The binder covered a largely hydrophobic patch on an SCP2 domain-containing protein from a Gammaproteobacteria bacterium. Helices supplied most of the nonpolar side chains, flanked by a short strand and loops bearing charged residues. The binder was a 126-residue nanobody, numbered here sequentially along its chain. Every structure was a prediction, and every outcome was inferred from those structures without measurement.

Target: MTRDECREELRKNFFAAAATEYDVFIGLTVQDQQLCCHVSGEGIDFVTNPPDVNFSFKSWEAVWGLLLGDMDPIAAFMAGQFRSDGYLTLLFLVLAIFRSPNRPQIPD

Starting nanobody: QVQLVESGGGLVQAGGSLRLSCAVSGRTDDGYLHGWFRQAPGKEREFVAGILLLAGYLYVADSAKGRFTISRDNAKNSVYLQMDSLKPEDTALYYCAALDLNTKDASSFSDLKVYWGQGTQVTVSS

Predicted structure:
């Protein structure tokens, strides 16, 4: 999976109803490549602004598996699938934006 | 500082049930993940179940899905692990833990501030 393929999957699966109270720049980094997502009630845009928080991953497959797939966020962190330069609790904001009620989701 | 005290371990027959309790004292907030880990002799510590109030997060490991349930009583500041349909493979020392997810710049589990209980033994006989 490439960065561009992952970007299009994120755009396609963005759950706008969960983002209405936010205005945030989220960085998703794999080695030298980054997606910076500007998320707000108006939608999602991919920009070159510095992110407010950055999550670093081993691969774009890991980004997809965590944000859009069924990977458990805490188990993935413990397995070293990603790191964060911000507060780890911000990950759950990101998951709410992409994991719709109609997909397999982490238990409530 | 946070202190955790487990109780409810013991000896049980395969197919039986136990309920572990974890009394939490000290200052936490809803950014703390409360969880249960277990360690069998000669094995690495395993993340079994977790609960985080901030996002309504619940986790149960695949080896325990459908058999174990984690819950929290905020009024009593306690965390519970209900273990049903127990198997000999569930035999381990069970630890309650509180993980401070308000941790910044976390690259691995070792970067988290984690509070551990003393452990409670669960032994499942066949």
């Amino acid at each position: 999976m490439t960065r561009d393929e992952c970007r299009e999957e994120l755009r396609k699966n963005f759950f706008a109803a969960a983002a209405t109270e936010y205005d945030v720049f989220i960085g998703l980094t794999v080695q030298d490549q980054q997606l910076c997502c500007h998320v707000s009630g108006e939608g999602i845009d991919f920009v070159t602004n510095p992110p407010d928080v950055n999550f670093s991953f081993k691969s774009w497959e890991a980004v997809w598996g965590l944000l859009l797939g069924d990977m458990d966020p805490i188990a993935a962190f413990m397995a070293g699938q990603f790191r964060s330069d911000g507060y780890l609790t911000l990950l759950f904001l990101v998951l709410a934006i992409f994991r719709s009620p109609n997909r397999p989701q982490i238990p409530d | 500082q946070v202190q955790l005290v487990e109780s409810g371990g013991g000896l049980v027959q395969a197919g039986g049930s136990l309920r572990l309790s974890c009394a939490v004292s000290g200052r936490t907030d809803d950014g703390y993940l409360h969880g249960w880990f277990r360690q069998a002799p000669g094995k690495e510590r395993e993340f079994v179940a977790g609960i985080l109030l901030l996002a309504g997060y619940l986790y149960v490991a695949d080896s325990a899905k459908g058999r174990f349930t984690i819950s929290r009583d905020n009024a009593k500041n306690s965390v519970y692990l209900q273990m049903d349909s127990l198997k000999p493979e569930d035999t381990a020392l069970y630890y309650c833990a509180a993980l401070d997810l308000n941790t910044k710049d976390a690259s691995s589990f070792s970067d988290l501030k984690v509070y551990w209980g003393q452990g409670t033994q669960v032994t499942v006989s066949s």

Initially, CDR2 lay against target Pro73, Ile74, Thr89 and Phe92, CDR3 ran along the target from Arg83 to Thr89, and framework phenylalanines met target Met78. Each variant was built on the best design so far, called the reference, and compared with it.

## Variant 1: L58G/S108Y

Binder Leu58 in CDR2 rested on target Pro107, while Ser108 in CDR3 grazed target Phe77. Changed together, they scored about level with the reference and were not kept. Gly58 had no steady contact, Tyr108 met target Arg83, and the pose shifted, costing binder Tyr57 its hydrogen bond to target Asp72. Gains and losses may have cancelled.

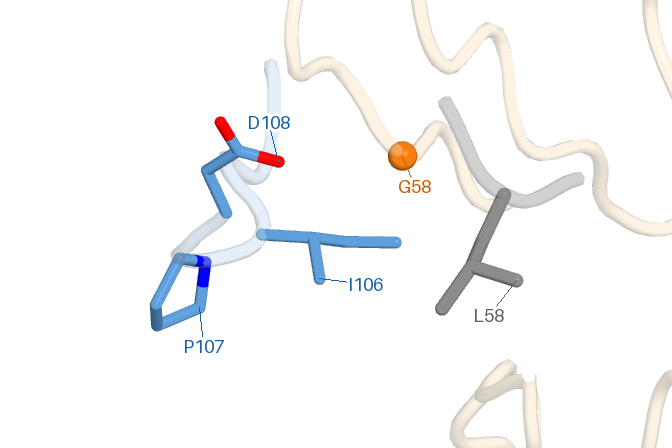
L58G near target Ile106, Pro107 and Asp108, with the old side chain gray, the new one orange and target residues blue. Dashes in these pictures mark polar contacts in a single prediction; the text goes by what most predictions agree on, which may be fewer bonds.

## Variant 2: A106S

Ala106 in CDR3 touched target Phe77 and formed a backbone hydrogen bond with target Ser84. Serine left predicted binding essentially unchanged, so alanine stayed. Ser106 bonded to the backbone of target Gly86, and binder Ser107 took over the Ser84 pairing, apparently an even exchange.

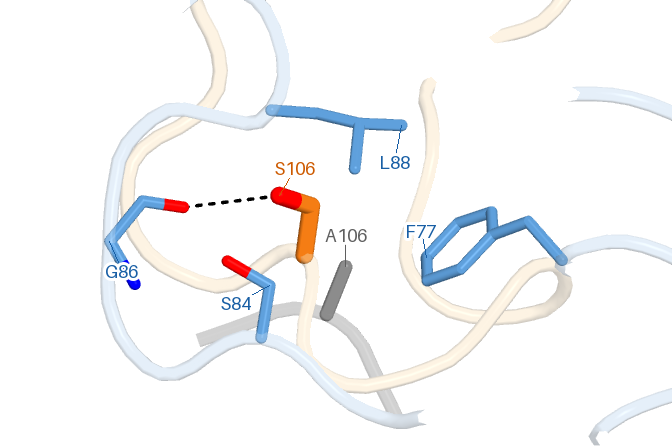
A106S with target Phe77, Ser84, Gly86 and Leu88.

## Variant 3: A55V

Ala55 in CDR2 lay against target Phe92. Valine was predicted to improve binding and entered the reference. It kept that contact, while binder Leu101 and Asn102 made new contacts with target Thr89 and a few others lapsed. A modestly larger nonpolar group probably suited this hydrophobic helix face.

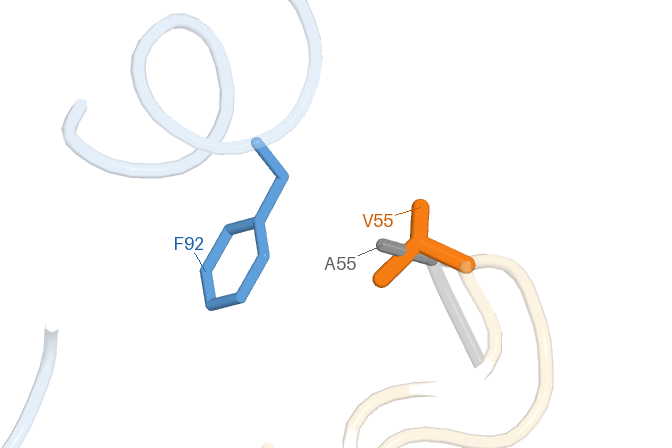
A55V beside target Phe92.

## Variant 4: Y57I

Tyr57 in CDR2 hydrogen-bonded to target Asp72 and lay across Pro73, Ile74 and Phe92. The isoleucine variant scored below the reference and was dropped. Ile57 only brushed target Pro104, the pose moved, and binder Tyr59 picked up target Pro73 and Phe92. This rearrangement seemingly fell short of compensating for the lost ring.

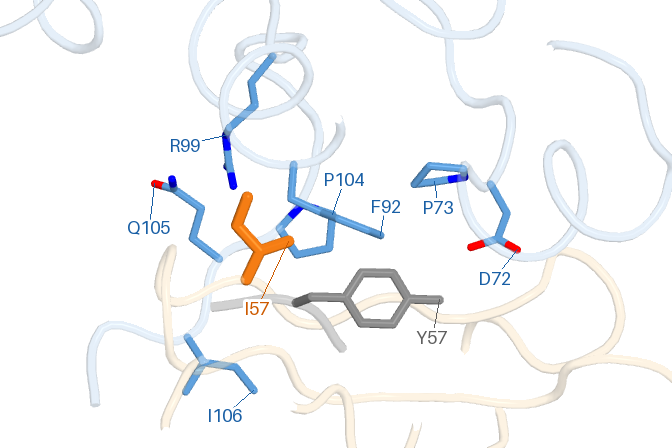
Y57I with target Asp72, Pro73, Phe92 and Pro104.

## Variant 5: Y57T

The same binder tyrosine, with its hold on target Asp72, Pro73, Ile74 and Phe92, was changed to threonine. This variant scored above the reference and replaced it. Thr57 scarcely reached target Gln105, but binder Leu54 gained target Thr89 and Leu93. The ring was therefore dispensable. A small polar residue may have let CDR2 settle better than isoleucine did, though the contacts did not fully explain the difference.

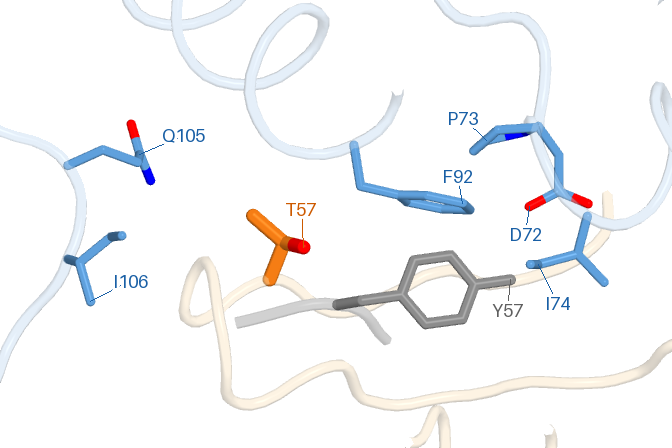
Y57T with target Asp72, Pro73, Ile74, Phe92 and Gln105.

## Variant 6: K104V

Lys104 in CDR3 lay along target Gly86 and Tyr87. Valine was predicted to impair binding and was discarded. It still touched Tyr87, but binder Thr103 and Ala106 lost their backbone bonds to target Leu88 and Ser84. Branching close to the main chain may have distorted the loop.

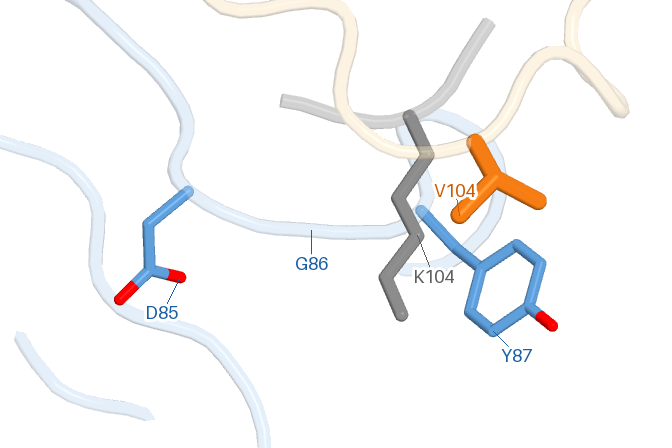
K104V beside target Asp85, Gly86 and Tyr87.

## Variant 7: L101N

Leu101 in CDR3 contacted target Leu88 and Phe92, with a backbone bond to Thr89. With asparagine, the design scored far below the reference, which stood. Asn101 hardly met Thr89, the pose shifted, and binder Leu54 and Val55 left target Leu93. A polar amide was probably a poor substitute between nonpolar side chains.

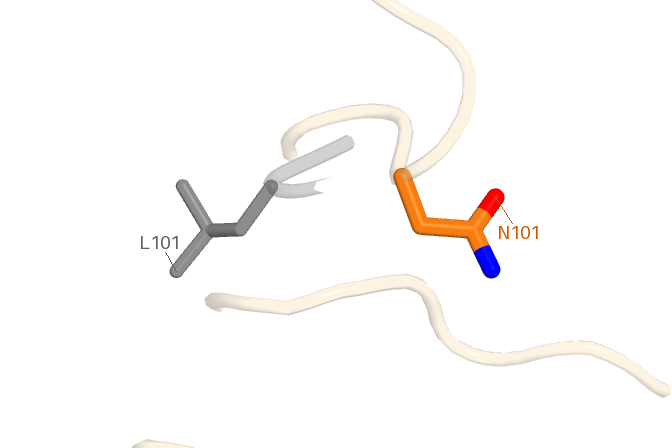
L101N, with the old binder laid onto the new pose and no target residue close enough to draw.

## Variant 8: G56R

Gly56 in CDR2 had no steady contact with the target. Arginine was predicted to improve binding and was carried forward. Arg56 formed a salt bridge with target Asp108 and a backbone bond with target Ile106, while binder Tyr59 gained target Ile74. The long, positive side chain likely helped by reaching the target's acidic C-terminal residue.

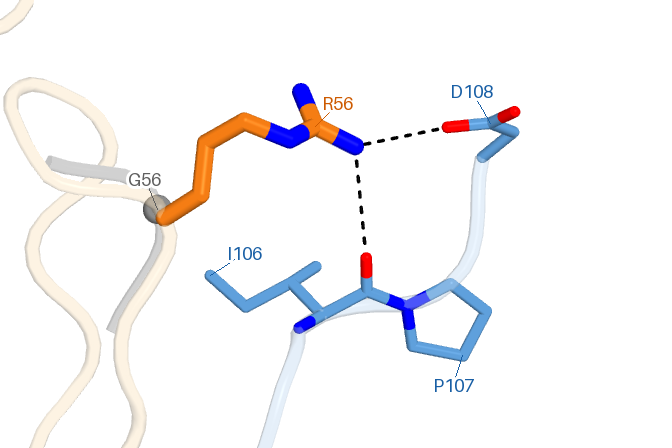
G56R with target Ile106, Pro107 and Asp108.

## Variant 9: D105N

Asp105 in CDR3 made a backbone bond with target Gly86. The asparagine variant scored about the same as the reference and was not adopted. The bond survived, as expected for an interaction that needs no side-chain charge.

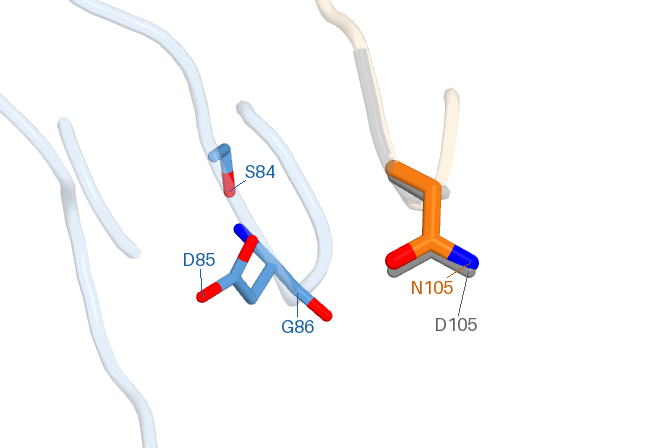
D105N beside target Ser84, Asp85 and Gly86.

## Variant 10: S108R/F109M

In CDR3, Ser108 skimmed target Phe77 and Phe109 sat on target Met78. This pair scored above the reference and became the new one. Arg108 remained peripheral, Met109 touched both target residues, and binder Asp105 gained a backbone bond to target Ser84. Flexible methionine may have fitted the helix better, but neither change was tested alone.

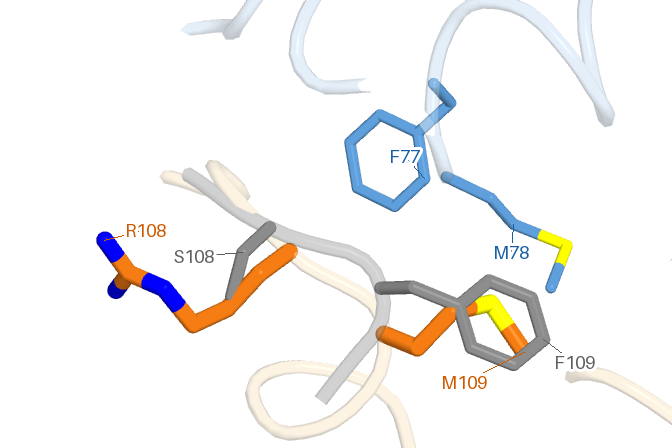
S108R/F109M with target Phe77 and Met78.

## Variant 11: Y59R

Tyr59 in CDR2 now covered target Pro73, Ile74 and Phe92. Arginine was predicted to impair binding severely and was rejected. The binder could no longer be placed reliably. The ring had probably become an anchor, occupying the hydrophobic site once held by binder Tyr57, where a charge would fit poorly.

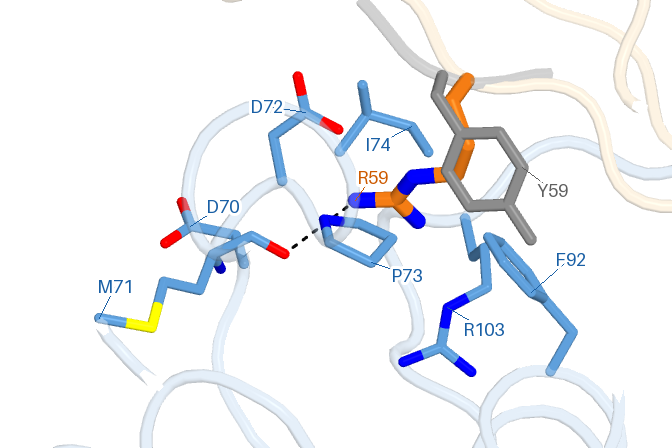
Y59R with target Asp72, Pro73, Ile74 and Phe92.

## Variant 12: L54H

Leu54 in CDR2 leaned on target Thr89 and Leu93. Histidine scored far below the reference and was not retained. His54 gave up both contacts for a hydrogen bond to target Tyr22, which apparently could not repay the lost nonpolar packing.

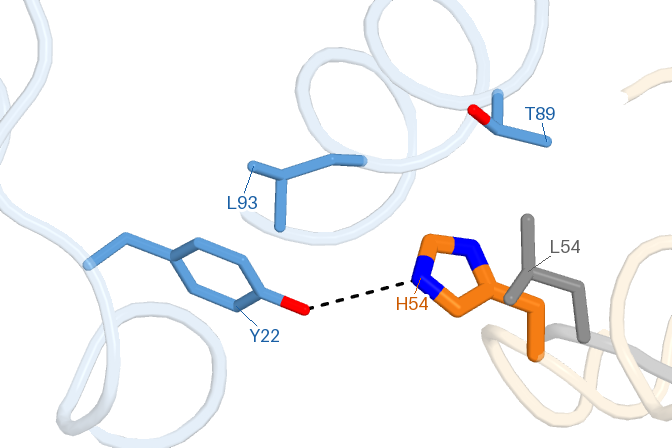
L54H with target Tyr22, Thr89 and Leu93.

## Variant 13: A106Y/S107R

Binder Ala106 touched target Phe77 and Leu88 and paired with the Ser84 backbone, while binder Ser107 met target Arg83. The double change was predicted to impair binding greatly and was set aside. Tyr106 kept the nonpolar contacts, but both it and binder Asp105 lost their bonds to Ser84, and Arg107 barely reached Arg83. Tyrosine's bulk, repulsion between the arginines, or both could have been responsible.

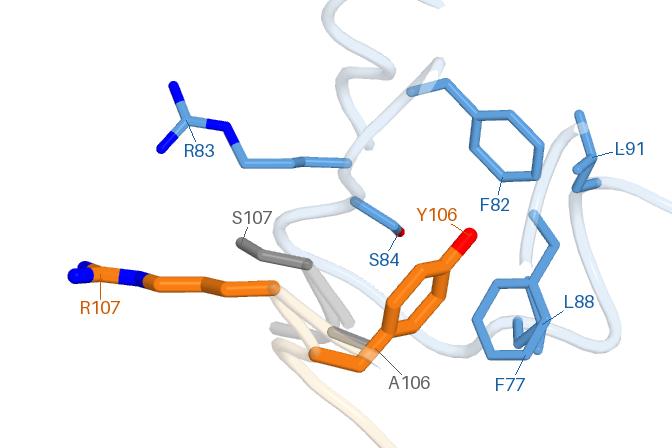
A106Y/S107R with target Phe77, Arg83, Ser84 and Leu88.

## Variant 14: D105R

Binder Asp105 by now paired with the backbone of target Ser84 and Gly86 and touched Asp85. Reversing its charge made little difference to predicted binding, and the reference stayed. Arg105 retained the Gly86 bond and Asp85 contact, though not the Ser84 bond. Charge seemed unimportant here, even beside an acidic residue.

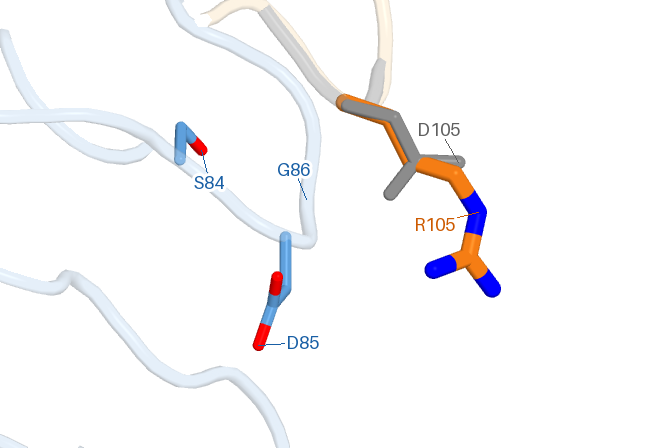
D105R beside target Ser84, Asp85 and Gly86.

## Variant 15: T103R/D105Y

Thr103 in CDR3 held a backbone bond to target Leu88, and binder Asp105 held those to target Ser84 and Gly86. The variant scored far below the reference and was dropped. Both new residues merely grazed the target, with their backbone bonds gone. Earlier tolerance at position 105 cast suspicion on T103R, although tyrosine was never tested there alone.

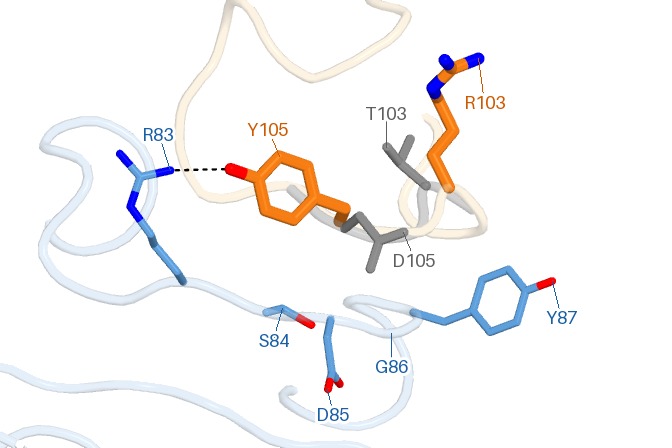
T103R/D105Y along target Arg83 through Tyr87.

## Variant 16: L101W

Binder Leu101, against target Leu88 and Phe92 and bonded to the Thr89 backbone, became tryptophan. This was predicted to impair binding sharply, so leucine remained. No dependable pose emerged. Together with L101N, the result suggested a site that needed both nonpolar character and roughly leucine's size.

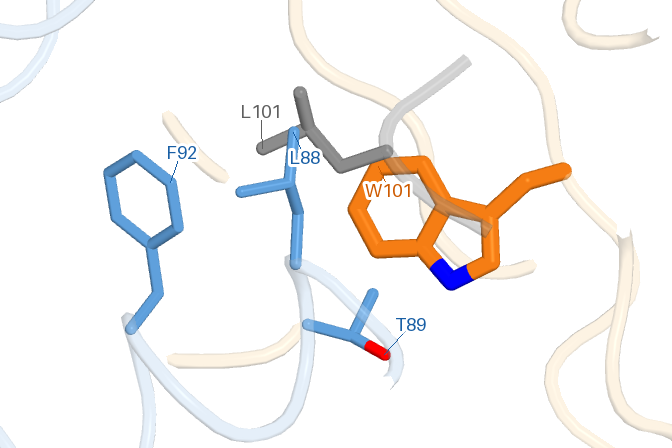
L101W laid onto the earlier design's pose, with target Leu88, Thr89 and Phe92.

## Variant 17: N102T/T103Y

Asn102 in CDR3 lightly touched target Tyr87 and Thr89, and binder Thr103 paired with the target Leu88 backbone. The combination scored far below the reference and was discarded. Its placement was too uncertain to assign contacts. A large residue at 103 may again have disrupted the pairing, but N102T could also have contributed.

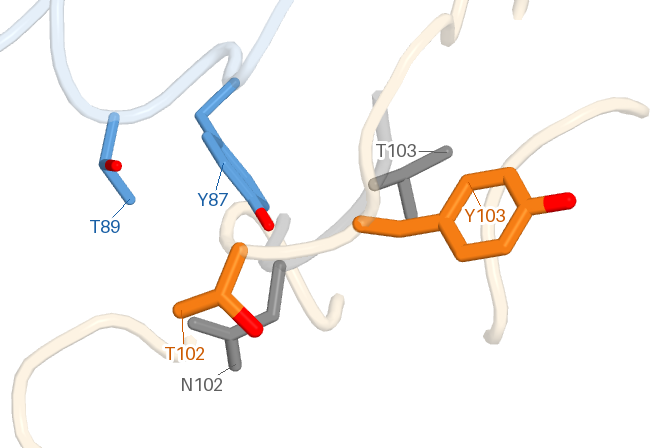
N102T/T103Y near target Tyr87 and Thr89.

## Variant 18: D105G

Binder Asp105, lying along target Ser84, Asp85 and Gly86, was changed to glycine. The variant scored on a par with the reference and was not taken forward. Gly105 kept only the Gly86 bond, reinforcing the inference that this position worked mainly through its backbone.

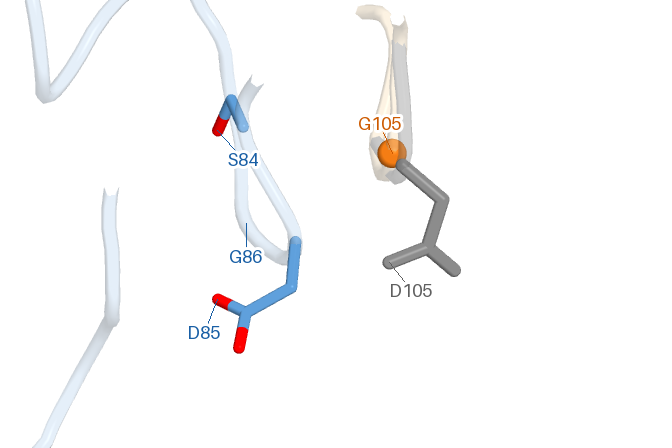
D105G beside target Ser84, Asp85 and Gly86.

## Variant 19: V55W

Binder Val55 now nestled against target Leu93 and Ala96. Tryptophan was predicted to impair binding heavily and was rejected. Trp55 touched target Tyr22, Phe92 and Leu93 and bonded to the Thr89 backbone, but binder Leu54 lost target Leu93 and binder Tyr59 lost target Ile74. Where valine had fitted, the indole probably crowded its neighbours out of position.

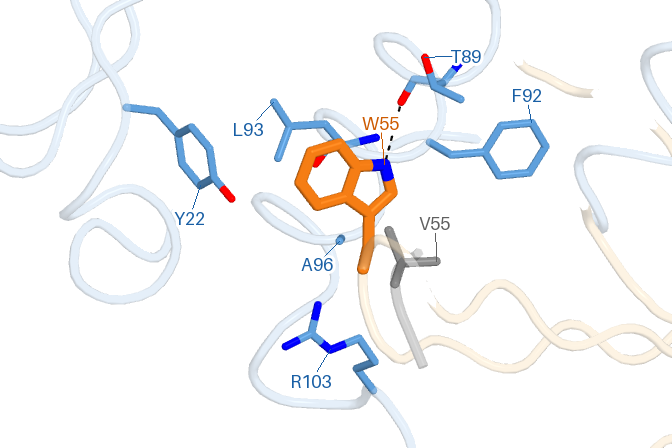
V55W with target Tyr22, Thr89, Phe92, Leu93 and Ala96.

## What the predictions favored

The best design was variant 10, carrying A55V/G56R/Y57T/S108R/F109M. It scored far above the starting nanobody, with a confidently predicted interface.

Final nanobody: QVQLVESGGGLVQAGGSLRLSCAVSGRTDDGYLHGWFRQAPGKEREFVAGILLLVRTLYVADSAKGRFTISRDNAKNSVYLQMDSLKPEDTALYYCAALDLNTKDASRMSDLKVYWGQGTQVTVSS

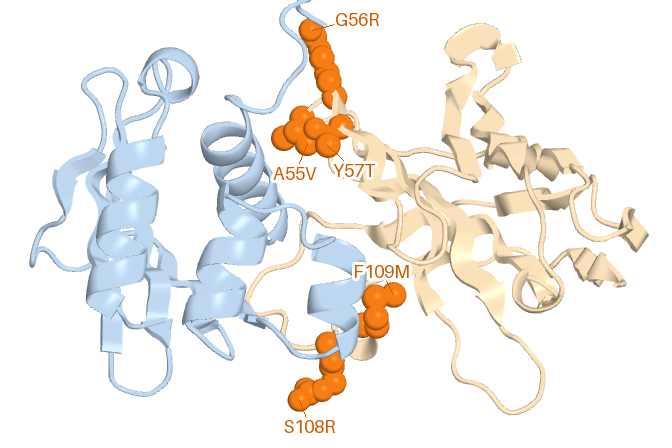
The whole final complex, with the target pale blue, the binder pale orange and side chains that differ from the start as orange spheres.

The predictions favored closely fitted hydrophobic groups on the target's helices: binder Tyr59 over target Pro73, Ile74 and Phe92, Leu101 against target Leu88 and Phe92, and Leu54 and Val55 around target Leu93. Binder Met109 covered target Phe77 and Met78. At the edge, they favored arginine at binder position 56, near target Asp108, and threonine at 57.

They also favored keeping CDR3's backbone paired with the target from Ser84 to Thr89, with compact residues at binder positions 103 and 106 and lysine rather than valine at 104. Position 105 accepted asparagine, arginine or glycine. The changes to avoid were polar or charged replacements at 54, 59 and 101, tryptophan at 55 or 101, and combinations of bulkier residues that disturbed the backbone pairing.